# Fitting an antibody to a dodecin domain

The starting design is an antibody Fv that sits mainly against the strands of its target, a dodecin domain-containing protein. All structures and binding effects here are computed, and none is measured.

Target sequence: MSVLKVIEVLANSDKSWEDAAQTAVEQASKSVKNIRSVYINEQSATVKDGKMDNYRVNVKITFEVK

Starting design: VH: QVQLVQSGAEVKKPGASVKVSCKASGYSDEHAIINWMRQAPGQGLEWMGWIDPINRFATYADKFQGRVTFTLDTSISTAYMELSRLRSDDTAVYYCARRGSPSDSGTFSLDIWGQGTLVTVSS VL: DVVMTQSPLSLPVTLGQPASISCRSSQSLLDGDGDNLLHWYLQKPGQSPQLLIYLASNRASGVPDRFSGSGSGTDFTLKISRVEAEDVGVYYCMQALKTTRTFGQGTKLEIK

Structure prediction before any mutation:
């Protein structure tokens, strides 16, 4: 029986919130194995000259520990 | 168990900068986000922001945006907080804090705190 | 920012008597998993803050069972069933729902 663990991760992207979340998963996978899900706690963006500039996420990443 | 050991007290003049270090020792969850707080004499705790060691991405409370920088040196398990253009009302004890380990429920509490670093800003 | 409001700000208590501290948030702290992202800390005189209660109601390791937390959504309470001398200090609630963390103003517990 495996155990699920959770970590909080921050990430950003110049493209989109979806890309920021993908970045969080990819970067986390360098340090933890068996990632099972990502849950977006919060998303926000910086604004420059009236346009969204940098997309930010705070995510909960769940992974399995055997 | 993880301990956070901060650098020693500092006395600074207005307009100067200060850099406080926070070193993790013991078995460490290298994914833990490092939070920075401060506490002025006789006052409550104030969150300054944090830095995610996974992405080295920092978020700052609006009040400190533009004056504070968080950095990491993962080779020595050390986080840094640098506060510039110091004013007398920046006199405070500065704390770093993080979670101890990942949890089954995703708790985002701060159960490991550094001992604090007194920064005194006076002419 | 989520505003955290504690009451009372000063709490003189007779040894052995119960104590209760309220914490209110400007918005619900209930997350999508059904957890209340509200934590309580104690700062004893001359010390760093220490975690007492996490997720509104769970005692941190080593915390005596005379401490309990309750509440949900926007209203939370920390209770001490029988105050001891070592309980003196300032109690803070903190919300961890939003990326920008915020603390209550603190409640100073003193023995009268």

Numbering is sequential along each chain. Heavy Ile33 and Trp50 rest against target Glu8 and Leu10, while heavy Asp52 and Asn55 hydrogen-bond to that leucine's backbone. Heavy Phe108 lies against target Glu8 and Lys60. Salt bridges join light Arg101 to target Glu8, and light Asp31 and Asp33 to target Lys60.

Each round modifies the reference, meaning the best design so far.

## Round 1

What follows from changing heavy isoleucine 33 to asparagine and heavy aspartate 52 to serine?

Predicted binding is greatly improved, and this becomes the reference. Heavy Asn33 trades isoleucine's packing for a hydrogen bond to the target Glu8 backbone, while heavy Ser52 gives up aspartate's bond to target Leu10. Heavy Ile54, Asn55 and Thr59 gain contacts with target Ile7, Gln27 and Leu10, respectively, although the light-chain salt bridges to target Lys60 disappear. Together, the replacements may seat the heavy loops better along the strand.

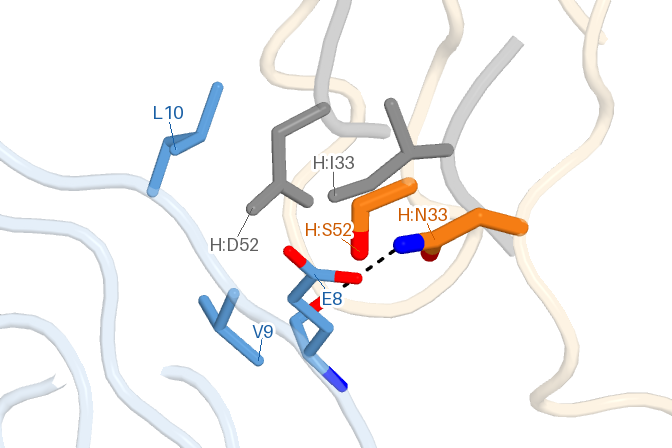
Heavy isoleucine 33 to asparagine and aspartate 52 to serine, with old side chains gray, new ones orange, and target Glu8, Val9 and Leu10 blue. Throughout, dashed lines are the polar contacts of just the one model drawn; the discussion ignores those that don't recur across predictions.

## Round 2

How does the design fare with heavy threonine 59 to phenylalanine and light arginine 101 to lysine?

It scores far below the reference. Heavy Thr59 normally touches target Leu10, and light Arg101 pairs with target Glu8, but the variant cannot be placed reliably. Phenylalanine may crowd the site, or lysine may keep the charge without arginine's reach.

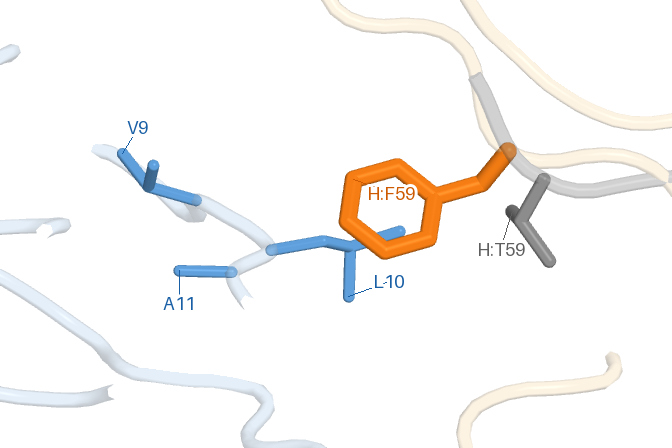
Heavy threonine 59 to phenylalanine, overlaid on the earlier pose near target Val9, Leu10 and Ala11.

## Round 3

What about heavy phenylalanine 108 to glutamate with light arginine 101 to tyrosine?

The pair is expected to reduce affinity sharply. No dependable pose emerges, leaving only the old contacts as clues. Heavy Phe108 covers target Val6, Ile7, Glu8 and Lys60. Putting an acid there while removing arginine's positive charge plausibly repels target Glu8.

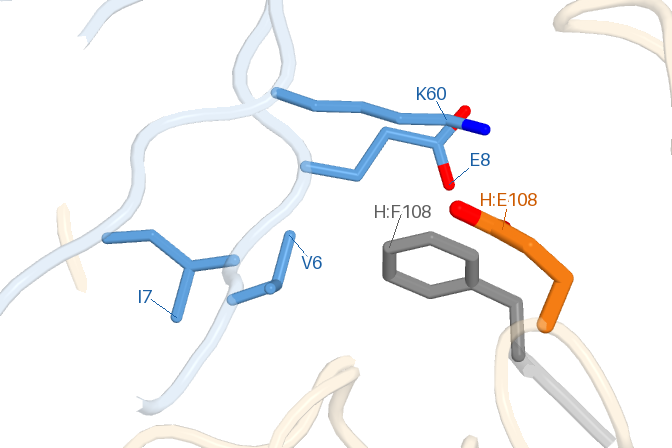
Heavy phenylalanine 108 to glutamate, overlaid on the earlier pose near target Val6, Ile7, Glu8 and Lys60.

## Round 4

Where do heavy isoleucine 54 to threonine and heavy arginine 99 to serine leave the design?

It comes out far behind in the prediction, with an uncertain pose. In the reference, heavy Ile54 nestles among target Ile7, Val9 and Ala28, while heavy Arg99 grazes target Val6 and Ile7. Smaller, more polar threonine may fill that hydrophobic patch poorly, though either replacement could contribute.

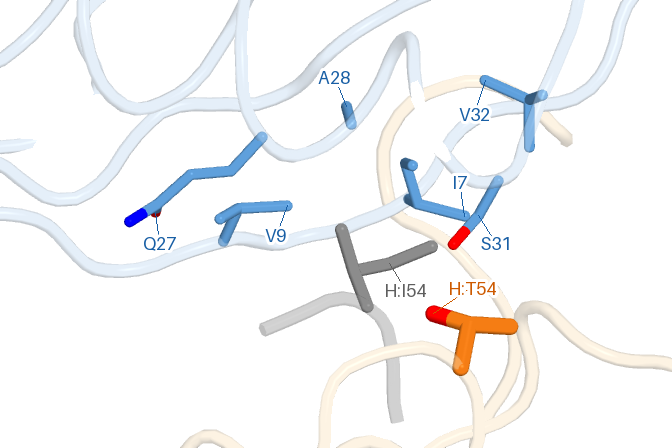
Heavy isoleucine 54 to threonine, overlaid on the earlier pose near target Ile7, Val9 and Ala28.

## Round 5

What is the effect of heavy serine 52 to asparagine and heavy glycine 106 to isoleucine?

Predicted binding is reduced. Heavy position 52 moves its faint contact from target Glu8 to Leu10, and heavy Ile106 only skims target Val6, as glycine does. Heavy Ile54 loses target Val9, suggesting that the added bulk disturbs nearby packing.

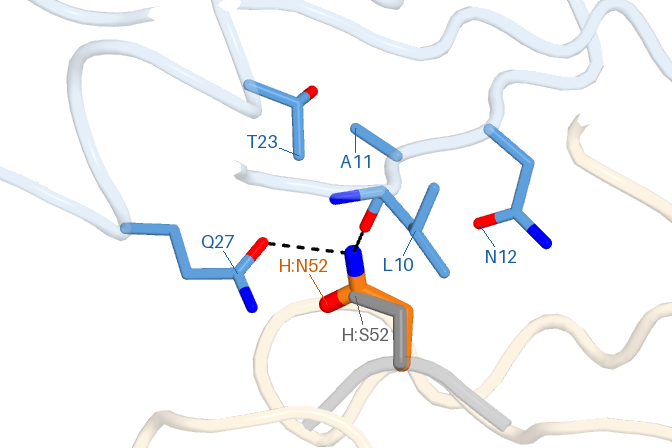
Heavy serine 52 to asparagine near target Leu10, Ala11 and Gln27, with the old binder overlaid on the new pose.

## Round 6

How does a variant with heavy histidine 31 to phenylalanine and heavy serine 105 to threonine compare?

It scores far below the reference, and the pose shifts. Heavy position 31 moves from target Ile7 and Val32 to Ala28 and Ser31 on the helix, while heavy position 105 stays marginal. New hydrogen bonds form, but heavy Ile54 loses target Ile7 and Ala28, and heavy Asn55 releases the target Leu10 backbone. These losses probably outweigh the gains.

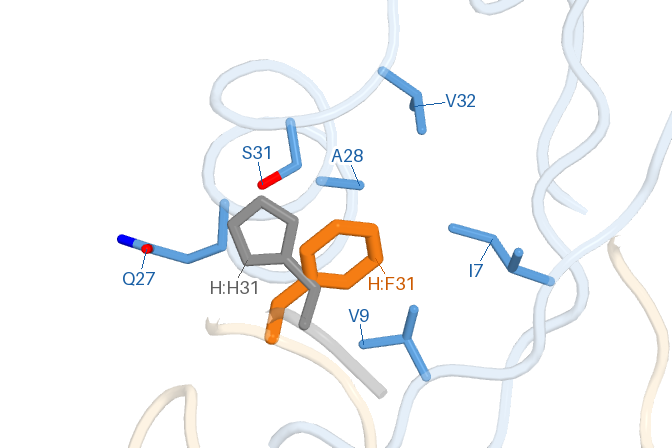
Heavy histidine 31 to phenylalanine near target Ile7, Ala28, Ser31 and Val32, with the old binder overlaid on the new pose.

## Round 7

What comes of heavy tyrosine 27 to methionine and light leucine 97 to phenylalanine?

The variant falls behind in the prediction. Heavy position 27 has no lasting target contact in either form. Light Phe97 loses leucine's backbone hydrogen bond to target Asn41, perhaps because the ring displaces the loop. A restored salt bridge from light Asp31 to target Lys60 does not compensate.

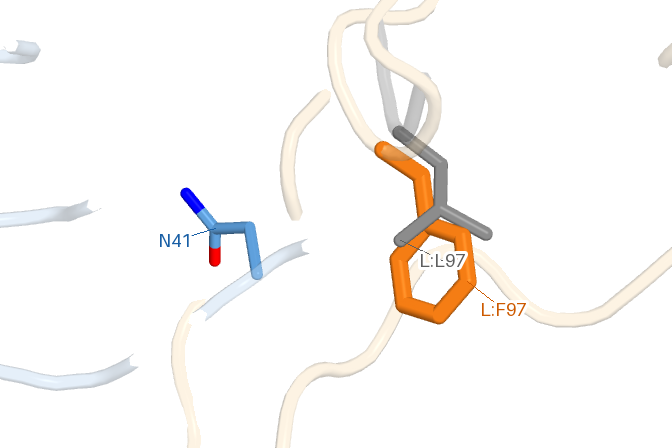
Light leucine 97 to phenylalanine, beside target Asn41.

## Round 8

What happens with heavy histidine 31 to leucine and heavy phenylalanine 57 to glutamate?

Predicted binding is greatly reduced. The binder shifts, and both positions disengage: heavy 31 from target Ile7 and Val32, heavy 57 from target Leu10, Ala11 and Asn12. Charged glutamate is probably a poor substitute for a ring on this partly nonpolar surface.

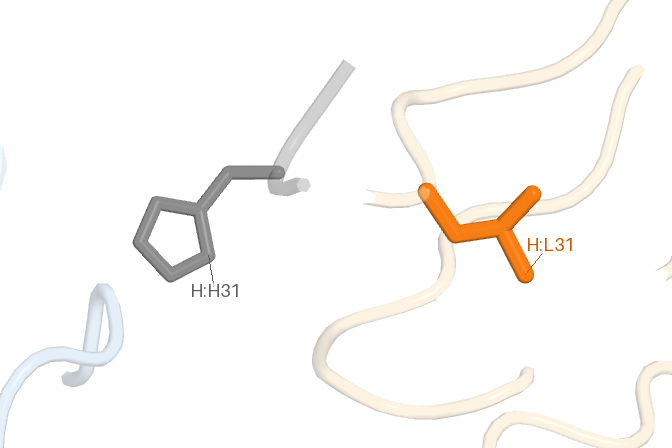
Heavy histidine 31 to leucine, with the old binder overlaid on the new pose and no target residue near enough to draw.

## Round 9

How does the design respond to heavy serine 105 to phenylalanine and heavy phenylalanine 108 to tryptophan?

Predicted binding is essentially unchanged, so the reference stays. Heavy Trp108 covers the same residues as phenylalanine, suggesting that either ring fits, and heavy position 105 still only brushes target Leu4 and Val6. Light Asp33 regains its salt bridge to target Lys60, while light Leu97 and Lys98 lose contacts with target Asn41 and Glu42.

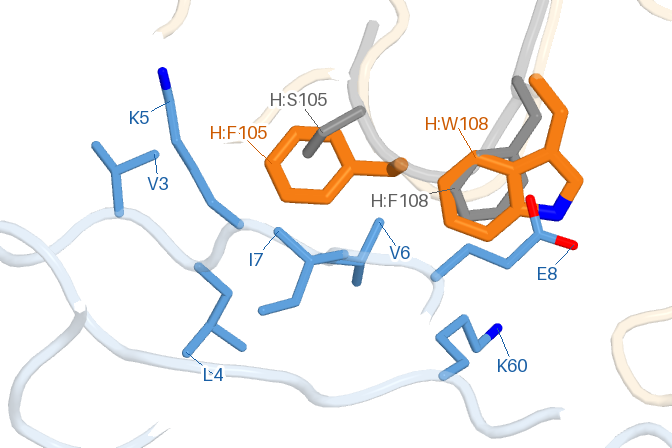
Heavy serine 105 to phenylalanine and phenylalanine 108 to tryptophan, beside target Val3 through Glu8 and Lys60.

## Round 10

What results from heavy serine 101 to aspartate and heavy proline 102 to serine?

The pair is expected to enhance affinity and is carried forward in the new reference. Neither new residue touches the target steadily, and proline's contact with target Lys5 goes. Heavy His31 gains contact with target Ser31. The contacts do not clearly explain the gain, though removing proline may let the loop relax.

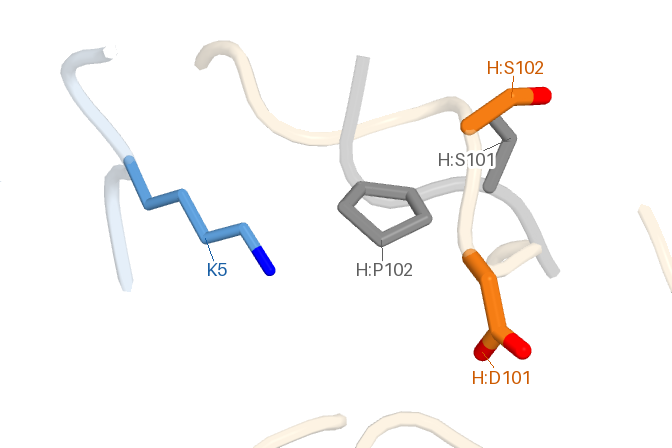
Heavy serine 101 to aspartate and proline 102 to serine, beside target Lys5.

## Round 11

What do heavy asparagine 33 to histidine and heavy serine 52 to isoleucine do?

They put the design far behind in the prediction. Heavy His33 keeps the bond to the target Glu8 backbone and adds packing, and heavy Ile52 now presses against target Val9 and Leu10. Heavy Ile54, however, loses target Val9. Larger side chains may win contacts at a neighbour's expense.

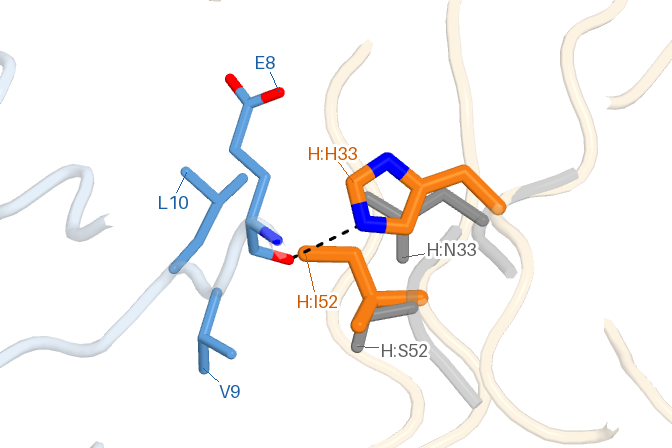
Heavy asparagine 33 to histidine and serine 52 to isoleucine, beside target Glu8, Val9 and Leu10.

## Round 12

How do heavy phenylalanine 57 to proline and heavy glycine 106 to arginine affect the design?

Expected affinity drops steeply. Heavy Arg106 settles against target Val6, and heavy His31 and Ser105 gain contacts. Yet heavy Pro57 leaves target Leu10, Ala11 and Asn12, and heavy Asn55 loses its bond to target Gln27. Proline may distort the loop as well as removing aromatic surface.

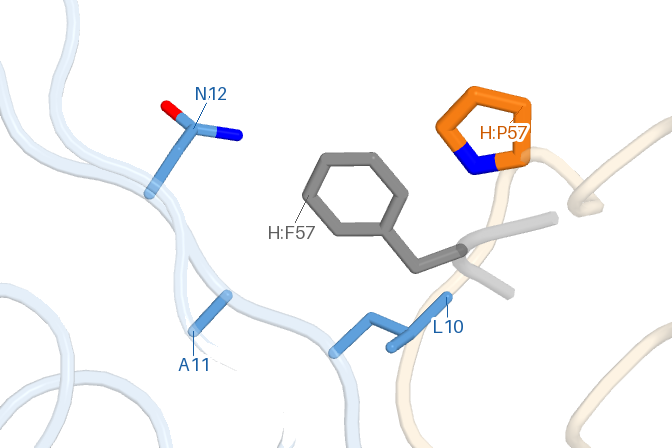
Heavy phenylalanine 57 to proline, beside target Leu10, Ala11 and Asn12.

## Round 13

What is the outcome of heavy alanine 58 to isoleucine with light arginine 101 to histidine?

The variant scores far below the reference. Neither new residue holds a target contact. Heavy Arg99 takes over the salt bridge to target Glu8 but surrenders its bond to the target Val6 backbone, and heavy Thr59 and Phe108 lose some packing. Shorter, mostly neutral histidine seems unable to stand in for arginine.

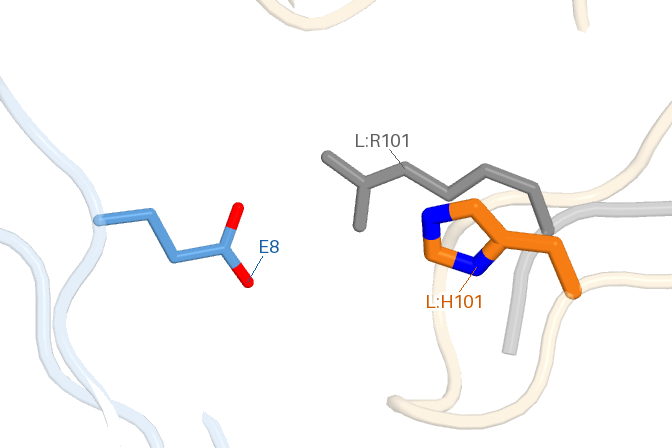
Light arginine 101 to histidine, beside target Glu8.

## Round 14

Where does the design land after heavy asparagine 33 to isoleucine and heavy serine 105 to asparagine?

Predicted binding is reduced. Isoleucine's side chain cannot hydrogen-bond to the target Glu8 backbone and merely grazes that residue. Heavy position 105 still skims target Val6, so the lost bond is the likelier cause, though it is not tested alone.

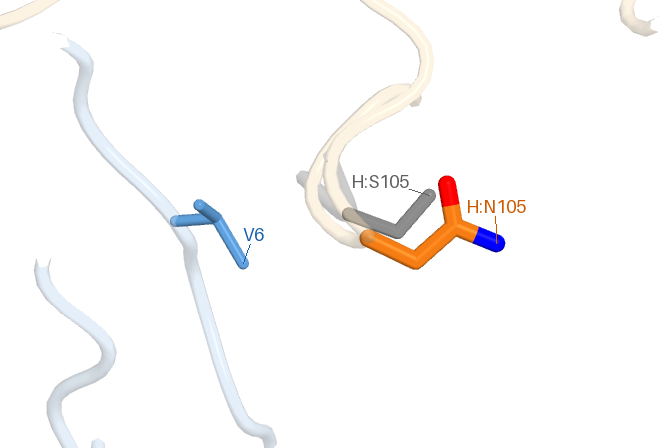
Heavy serine 105 to asparagine, beside target Val6.

## Round 15

What follows heavy alanine 58 to leucine and light aspartate 31 to glycine?

The design comes out far behind in the prediction. Heavy position 58 remains at the fringe of target Leu10, and light position 31 loses a faint contact with target Lys60. Heavy His31 swaps packing against target Ser31 for a bond to its backbone. These small differences leave the large drop unexplained.

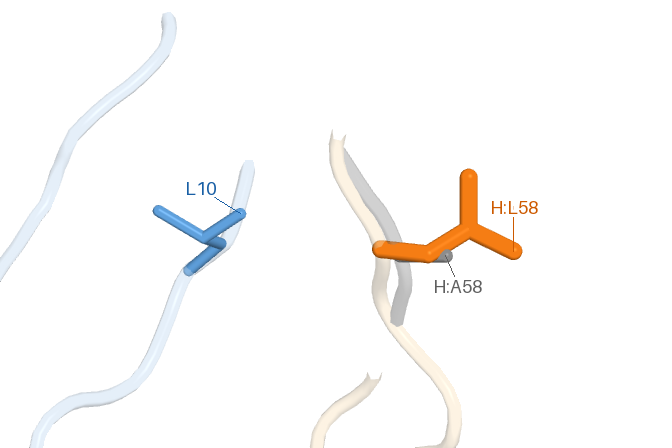
Heavy alanine 58 to leucine, beside target Leu10.

## What this target wants

The best design is the reference from round 10, which scores far above the start and has a confidently predicted interface. Its replacements are all in the heavy chain: isoleucine 33 to asparagine, aspartate 52 to serine, serine 101 to aspartate and proline 102 to serine.

Final design: VH: QVQLVQSGAEVKKPGASVKVSCKASGYSDEHANINWMRQAPGQGLEWMGWISPINRFATYADKFQGRVTFTLDTSISTAYMELSRLRSDDTAVYYCARRGDSSDSGTFSLDIWGQGTLVTVSS VL: DVVMTQSPLSLPVTLGQPASISCRSSQSLLDGDGDNLLHWYLQKPGQSPQLLIYLASNRASGVPDRFSGSGSGTDFTLKISRVEAEDVGVYYCMQALKTTRTFGQGTKLEIK

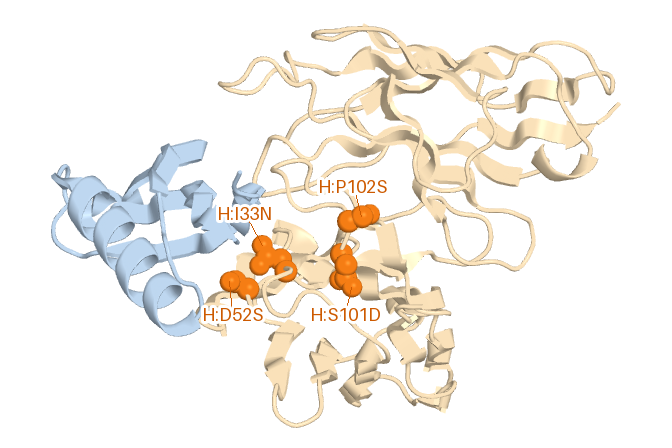
The whole final complex, with the target pale blue, the binder pale orange and side chains that differ from the start as orange spheres.

The predictions favor hydrogen bonds to the target's strand backbone: heavy Arg99 to target Val6, heavy Asn33 to target Glu8, and heavy Asn55 to target Leu10. Around these, they favor hydrophobic heavy Ile54 between strand and helix, heavy His31 beside target Ser31 and Val32, and aromatic rings at heavy 50, 57 and 108. Small heavy Ser52 and the heavy Asp101 and Ser102 pair appear to help indirectly. Light Arg101 supplies a long, positive partner for target Glu8, while light Leu97 bonds to target Asn41 and light Thr99 to target Glu42 and Asn58.

Because the replacements come in pairs, each position's preference is an inference. The predictions argue against bulk at heavy 52 or 58, acids at heavy 57 or 108, proline at heavy 57, and giving up heavy His31, heavy Asn33, heavy Ile54 or light Arg101.